Mutants of a minibinder against a GBF1-like protein

The target was the GBF1-like tetratricopeptide repeats domain-containing protein from Ranunculales.

Target sequence: MVVFTLLDDLLEISQSHSTKDYHNIEGTLVLAMMLLSKVFLQILHDLSQLATFCKLWLGVLTRMEKYMKAKIKGKRSEKLQHLVPELLKSTLFVMKARGVLIPRSALGGDSLWELMWLHVNNINPSLQCEVFPNLDYVNV

Starting binder sequence: MPRRRRVRRFMRILRRMGPAFASTESIGILSIFFLRAFANNDDDSDEDIEEALDEAEELLDELRRQ

Folding the sequences together gives this model.
């Protein structure tokens, strides 16, 4: 997928010690994550009709996690660390509202569903409870 | 290197898109590019990447002429 290749190339170059040739690299990574989320949600209905949708969604989650963990000049980006968890939250709630997040069968089985939540929990640990509240959940 | 050149192109596109994020019309137009990029099965040839970058730049140029 072209957009994932471009996102991966951008991230790899941004983390190299040769980044002084690229002004405002952190701001560009922020724009990349905002673009990924906004465009994904804009075309979500069409993407959800593709046989490859589950892999596309896992691909988005993978890039969000990688960008949040990115080190620029050896340091984690504060902007990405604050942005990506909130972008994922917004994305998940829109997907839920549009009926795209359906347990088990929509993601091609339990293993894909579990893999999705693994990535989500690595980015923002509280979201699973917020998106799908569990009635067995005791007050915390 | 072709990777460094295409990353510079992509960075330029992202910076041009930044002001467009406030416009639903601009996001709608750019979403056509991403729908085609997401619909392709698995082979991201250098030709596919160059074509996608060319298309994104043309769409941004068209928005500026309006």
């Amino acid at each position: 997928m072209v957009v994932f290749t471009l996102l991966d190339d951008l991230l790899e170059i941004s983390q190299s010690h040769s980044t002084k040739d690229y002004h405002n690299i952190e701001g560009t990574l922020v724009l990349a994550m905002m673009l990924l989320s906004k465009v994904f949600l804009q075309i979500l209905h069409d993407l959800s009709q593709l046989a490859t949708f589950c892999k596309l969604w896992l691909g988005v989650l993978t890039r969000m996690e990688k960008y949040m963990k990115a080190k620029i000049k050896g340091k984690r980006s504060e902007k990405l660390q604050h942005l990506v968890p909130e972008l994922l939250k917004s994305t998940l709630f829109v997907m839920k509202a549009r009926g795209v997040l359906i347990p088990r069968s929509a993601l091609g089985g339990d293993s894909l569903w579990e893999l999705m939540w693994l990535h989500v929990n690595n980015i923002n640990p509280s979201l699973q409870c917020e998106v799908f509240p569990n009635l067995d959940y005791v007050n915390v | 290197m072709p990777r460094r050149r295409r990353v510079r192109r992509f960075m330029r596109i992202l910076r041009r898109m930044g002001p467009a994020f406030a416009s639903t019309e601009s996001i709608g137009i750019l979403s056509i590019f991403f729908l085609r990029a997401f619909a392709n099965n698995d082979d991201d040839s250098d030709e596919d990447i160059e074509e996608a970058l060319d298309e994104a730049e043309e769409l941004l140029d068209e928005l500026r002429r309006q």

All structures and outcomes here were computed, so they are plausible predictions that no measurement has checked.

The first mutant combined V7D, F38L and D48I. It was a far poorer predicted binder than the starting design. Binder V7 had rested against target D9, L10 and I13, and binder F38 against target V3, F4, L47 and L56, while D48 only grazed target V2. The mutant could not be placed reliably on the target. An aspartate beside target D9 and its nonpolar neighbours was a plausible cause, though that change was not tested alone.

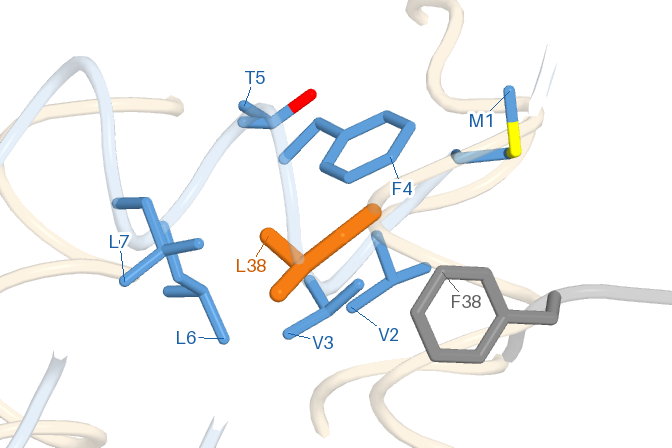
F38L, overlaid on the earlier pose by target V3 and F4, with the old side chain gray, the new one orange and target residues blue. Each close-up shows one of several predicted models, with close polar atoms joined by dashes; the description keeps to bonds found in a majority of the models.

F38L alone, in the binder's second helix, made no appreciable predicted difference, and the starting design stayed. Leucine still met target V3, F4 and L56 but not L47. Binder S31 and F34 also lost touch with target Q42 and L35, respectively. The patch appeared to accept a somewhat smaller hydrophobic residue, pointing to V7D or D48I for the previous loss.

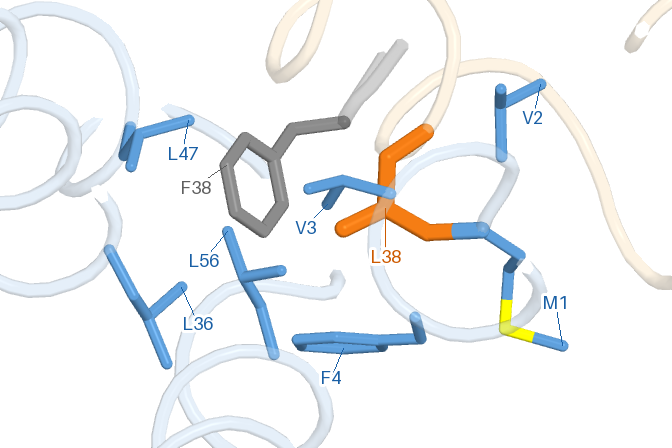
F38L among target V3, F4, L47 and L56.

R8E, L14I and D44A together came out about level with the start and were not kept. Binder E8 packed against and hydrogen-bonded to target Y22, where arginine had lacked a stable partner. I14 held target T28 and A32 and exchanged L35 for L31. In the binder's loop, A44 still touched target V2 but gave up hydrogen bonds to T5 and the backbone of M1 and V2. Either each effect was small or they cancelled.

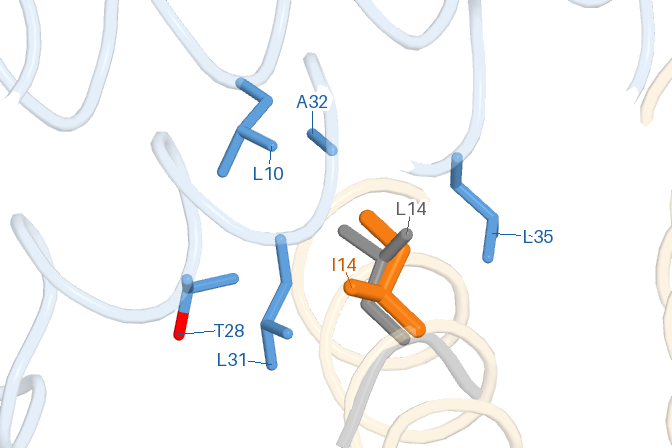
L14I beside target T28, L31, A32 and L35.

The mutant with R3K, G18A and I49Q was a predicted gain and became the best design so far. Binder K3 retained the salt bridge to target E12, although positions 3 and 6 lost theirs to target D9. A18 settled against target L31, which glycine had scarcely reached. In the third helix, Q49 kept target T5 and L6 but left V2, and elsewhere binder F38 picked up target M1. Alanine may have filled a small gap and steadied the first helix, but no single change could be credited.

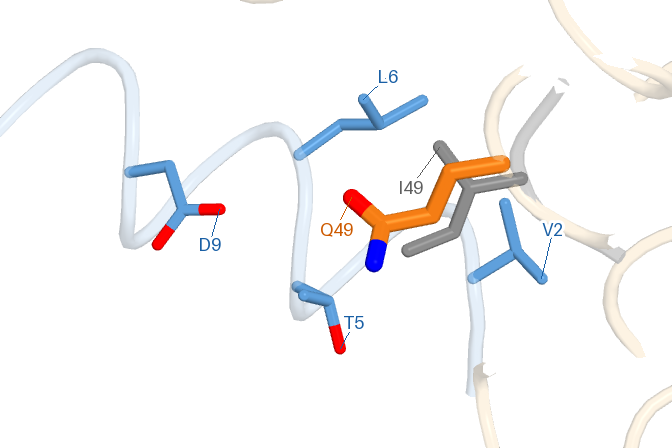
I49Q near target V2, T5, L6 and D9.

On this new background, F10L was neither favored nor disfavored by the calculation and was set aside. Binder L10, in the first helix, stayed against target L6 and L10 but fell short of L7. Other contacts also lapsed, including the hydrogen bond from binder R15 to target T28. This leucine-rich surface apparently did not require an aromatic partner.

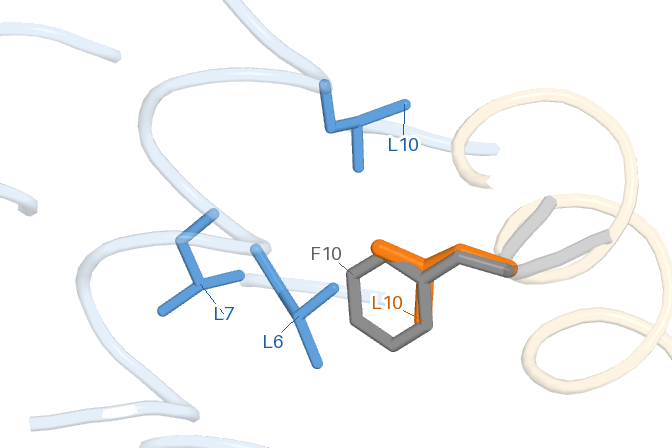
F10L facing target L6, L7 and L10.

Combining A18E, F21W and F38V gave a predicted loss against the best design so far. Binder E18 still touched target L31. W21 kept the phenylalanine's contacts with target L31, M34, L35 and K38, adding a backbone hydrogen bond with K38. V38, however, lost target F4, L47 and L56 and only brushed M1. Valine may have been too short for that patch, or glutamate ill-suited to lying against a leucine.

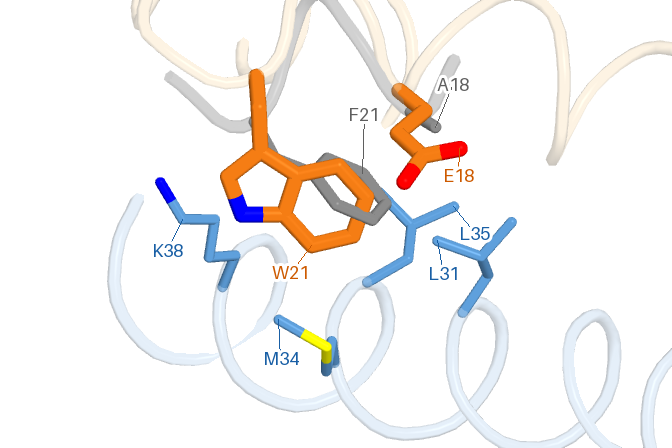
F21W and A18E alongside target L31, M34, L35 and K38.

R8S left the prediction essentially unchanged and was not adopted. Binder R8 had by now come to lie against target Y22, whereas serine found no lasting partner. Elsewhere, binder N41 gained target T52, while F38 and D44 lost their packing with target M1 and V2, respectively. The contact at position 8 seemed dispensable.

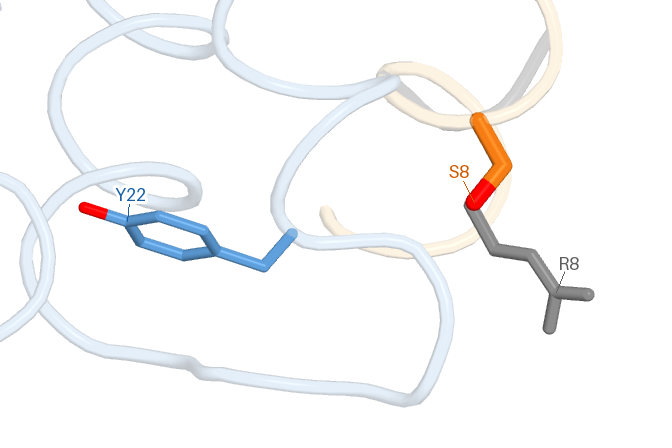
R8S next to target Y22.

A18M with D44W was strongly disfavored by the calculation. Binder A18 had sat against target L31, and D44 had touched target V2 and hydrogen-bonded to T5. No dependable binding mode emerged for the mutant. Both changes added bulk, so crowding at either site was possible, but there were no new contacts to confirm it.

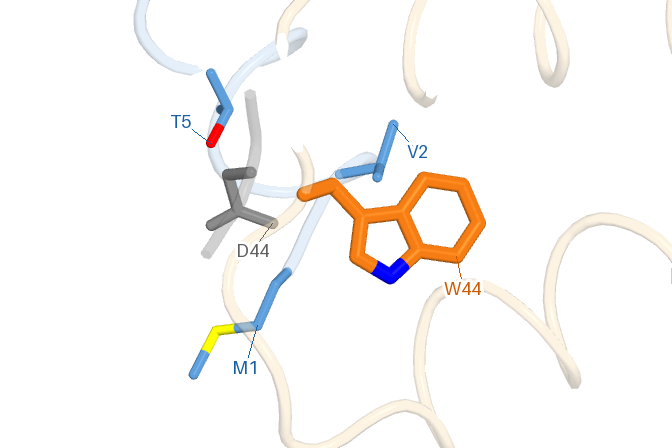
D44W near target M1, V2 and T5.

K3Y, R6D and V7Y, all early in the first helix, produced a large predicted loss. Binder K3 had formed a salt bridge with target E12, R6 had leaned on target L6, and V7 had fitted among target D9, L10 and I13. The mutant's position on the target was uncertain. Removing positive charges and adding a negative one near target D9 and E12 probably hurt, and tyrosine may have been too large for the valine's place.

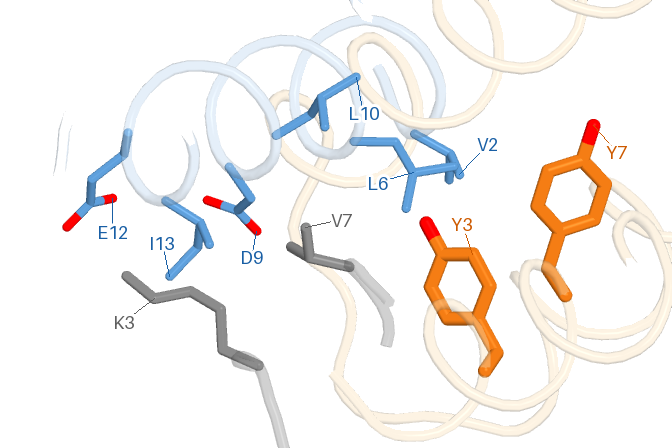
V7Y and K3Y, overlaid on the earlier pose by target D9, L10, E12 and I13.

F10L paired with M11A was about as good a predicted binder as the best design so far, which was retained. Binder L10 again met target L6 and L10. M11 had spanned target L10, Y22, I25 and T28, whereas alanine hardly reached T28. Binder L14 gained target L31, but the contacts did not explain why losing so much packing cost so little.

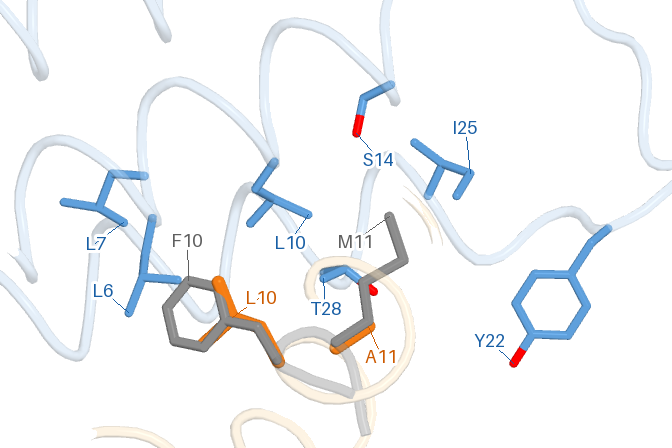
F10L and M11A with target L6, L7, L10, Y22, I25 and T28.

The single change F21M was superior by the score and was carried forward. Binder M21 kept target M34, L35 and K38, released L31 and formed a backbone hydrogen bond with K38, while binder L14 lost target L35. A flexible hydrophobic chain may have fitted this helical surface better than a rigid ring. W21 had made such a hydrogen bond in a poorer mutant, so the bond's own contribution was unclear.

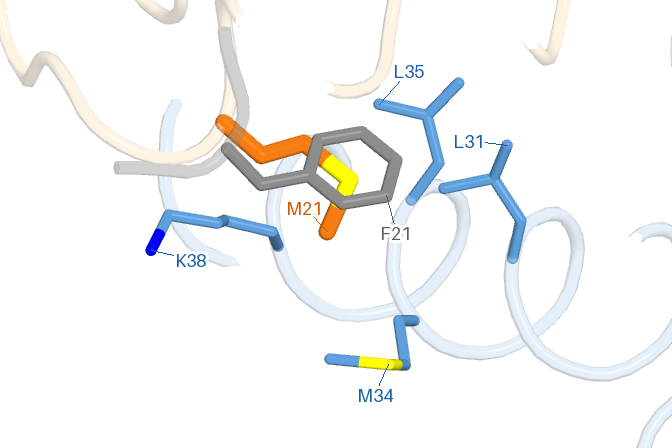
F21M against target L31, M34, L35 and K38.

M11K gave a poorer predicted binder than the new best design. Binder K11 kept target L10 and T28 but lost Y22 and I25. Binder R6 and R8 lost packing too, and K3 lost a salt bridge to target D9 that had reappeared in the parent design. Because alanine had been tolerated here alongside F10L, a charge in a largely nonpolar site seemed a likelier cause than lost packing alone.

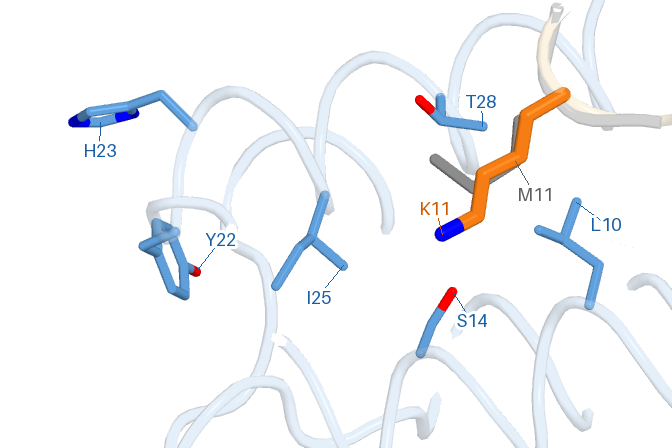
M11K among target L10, Y22, I25 and T28.

F10Y was inferior by the score. Binder Y10 touched target L6 and L10 but no longer L7, and the bridge from binder K3 to target D9 disappeared. Leucine had given up target L7 without penalty, so the cost more probably came from bringing a polar hydroxyl among the target's leucines.

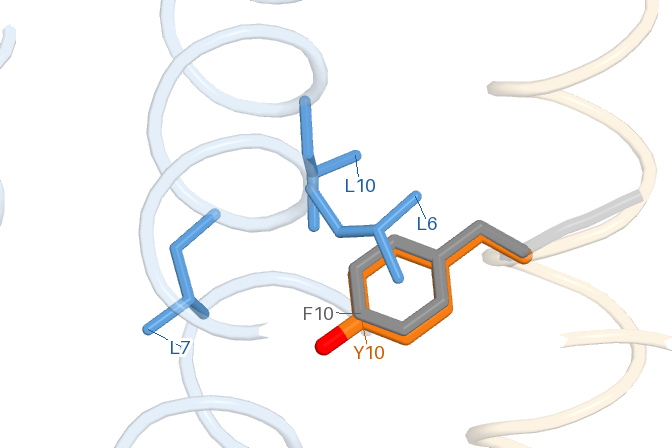
F10Y beside target L6, L7 and L10.

L14E brought a large predicted loss. Binder L14 had been seated against target T28 and A32, and with glutamate there was no trustworthy arrangement of the complex. Isoleucine had been accepted in an earlier combination, which suggested that the site needed a nonpolar side chain and could not offset the cost of burying a carboxylate.

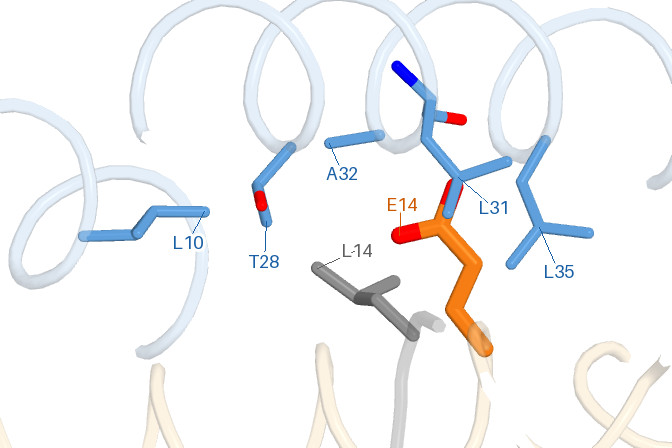
L14E, overlaid on the earlier pose by target T28, L31, A32 and L35.

K3R together with S31F was far inferior by the score. Binder R3 made the same salt bridges to target D9 and E12 as lysine. In the second helix, S31 had lightly touched target V39, Q42 and I43, and phenylalanine now pressed against V39. Since arginine preserved the contacts and had been present at the start, suspicion fell on a large ring in a narrow space, although S31F was not tested alone.

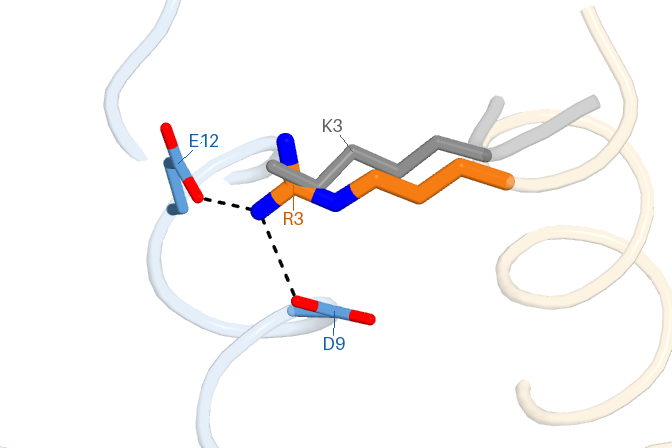
K3R with target D9 and E12.

F10L combined with A37Q was favored by the calculation, and both changes were kept. Binder L10 met target L6 and L10 without L7, and Q37 packed against target V3, which alanine had only grazed. Binder R4 gained a backbone hydrogen bond with target Y22, and binder A39 reached target L50. In exchange, binder K3 lost its bridge to target D9, and binder I27 and F34 left target Q42 and V3, respectively. F10L had been neutral before M21 was introduced, which hinted at a role for the longer glutamine without isolating it.

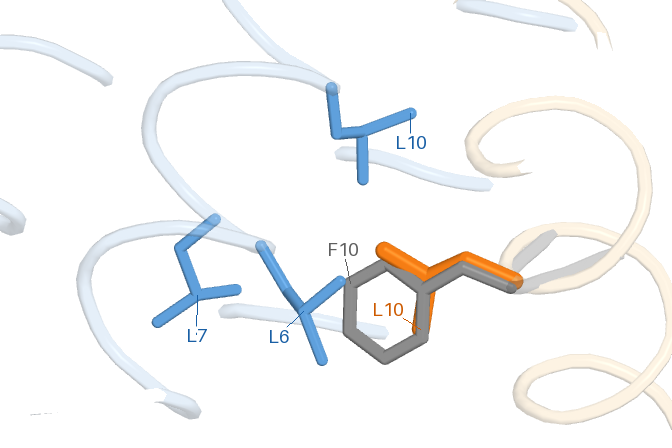
F10L set against target L6, L7 and L10.

That mutant was the best design overall, carrying R3K, F10L, G18A, F21M, A37Q and I49Q. It was a far better predicted binder than the start, and its interface was modelled with confidence.

Final binder sequence: MPKRRRVRRLMRILRRMAPAMASTESIGILSIFFLRQFANNDDDSDEDQEEALDEAEELLDELRRQ

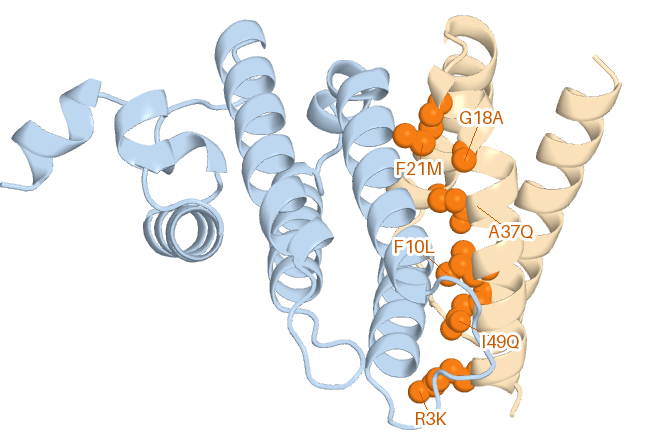
The whole final complex, with the target pale blue, the binder pale orange and the side chains that differ from the start as orange spheres.

Overall, the predictions favored a binder that laid a hydrophobic face along the target's helices. On the first binder helix, V7, L10 and M11 covered the region around target L6, L10, I13 and I25, and binder L14, M17, A18 and M21 followed the target helix from T28 to K38. Position 10 accepted leucine or phenylalanine, position 21 did better with methionine than phenylalanine, and position 11 tolerated alanine. On the second helix, F34 and L35 lay against target L35, V39, I43 and D46, while position 38 suited phenylalanine or leucine against target V3, F4 and L56.

At the edges, the favored design had a positive residue at binder position 3 near target D9 and E12, glutamine at 37 and 49 against target V3 and L6, and a small serine at 31. The predictions disfavored charged or polar changes within the hydrophobic face, namely glutamate at 14, lysine at 11 and tyrosine at 10. Less certainly, because these changes came only in combinations, they argued against acidic residues at 6, 7 and 18, bulky ones at 7, 18, 31 and 44, and a side chain as short as valine at 38.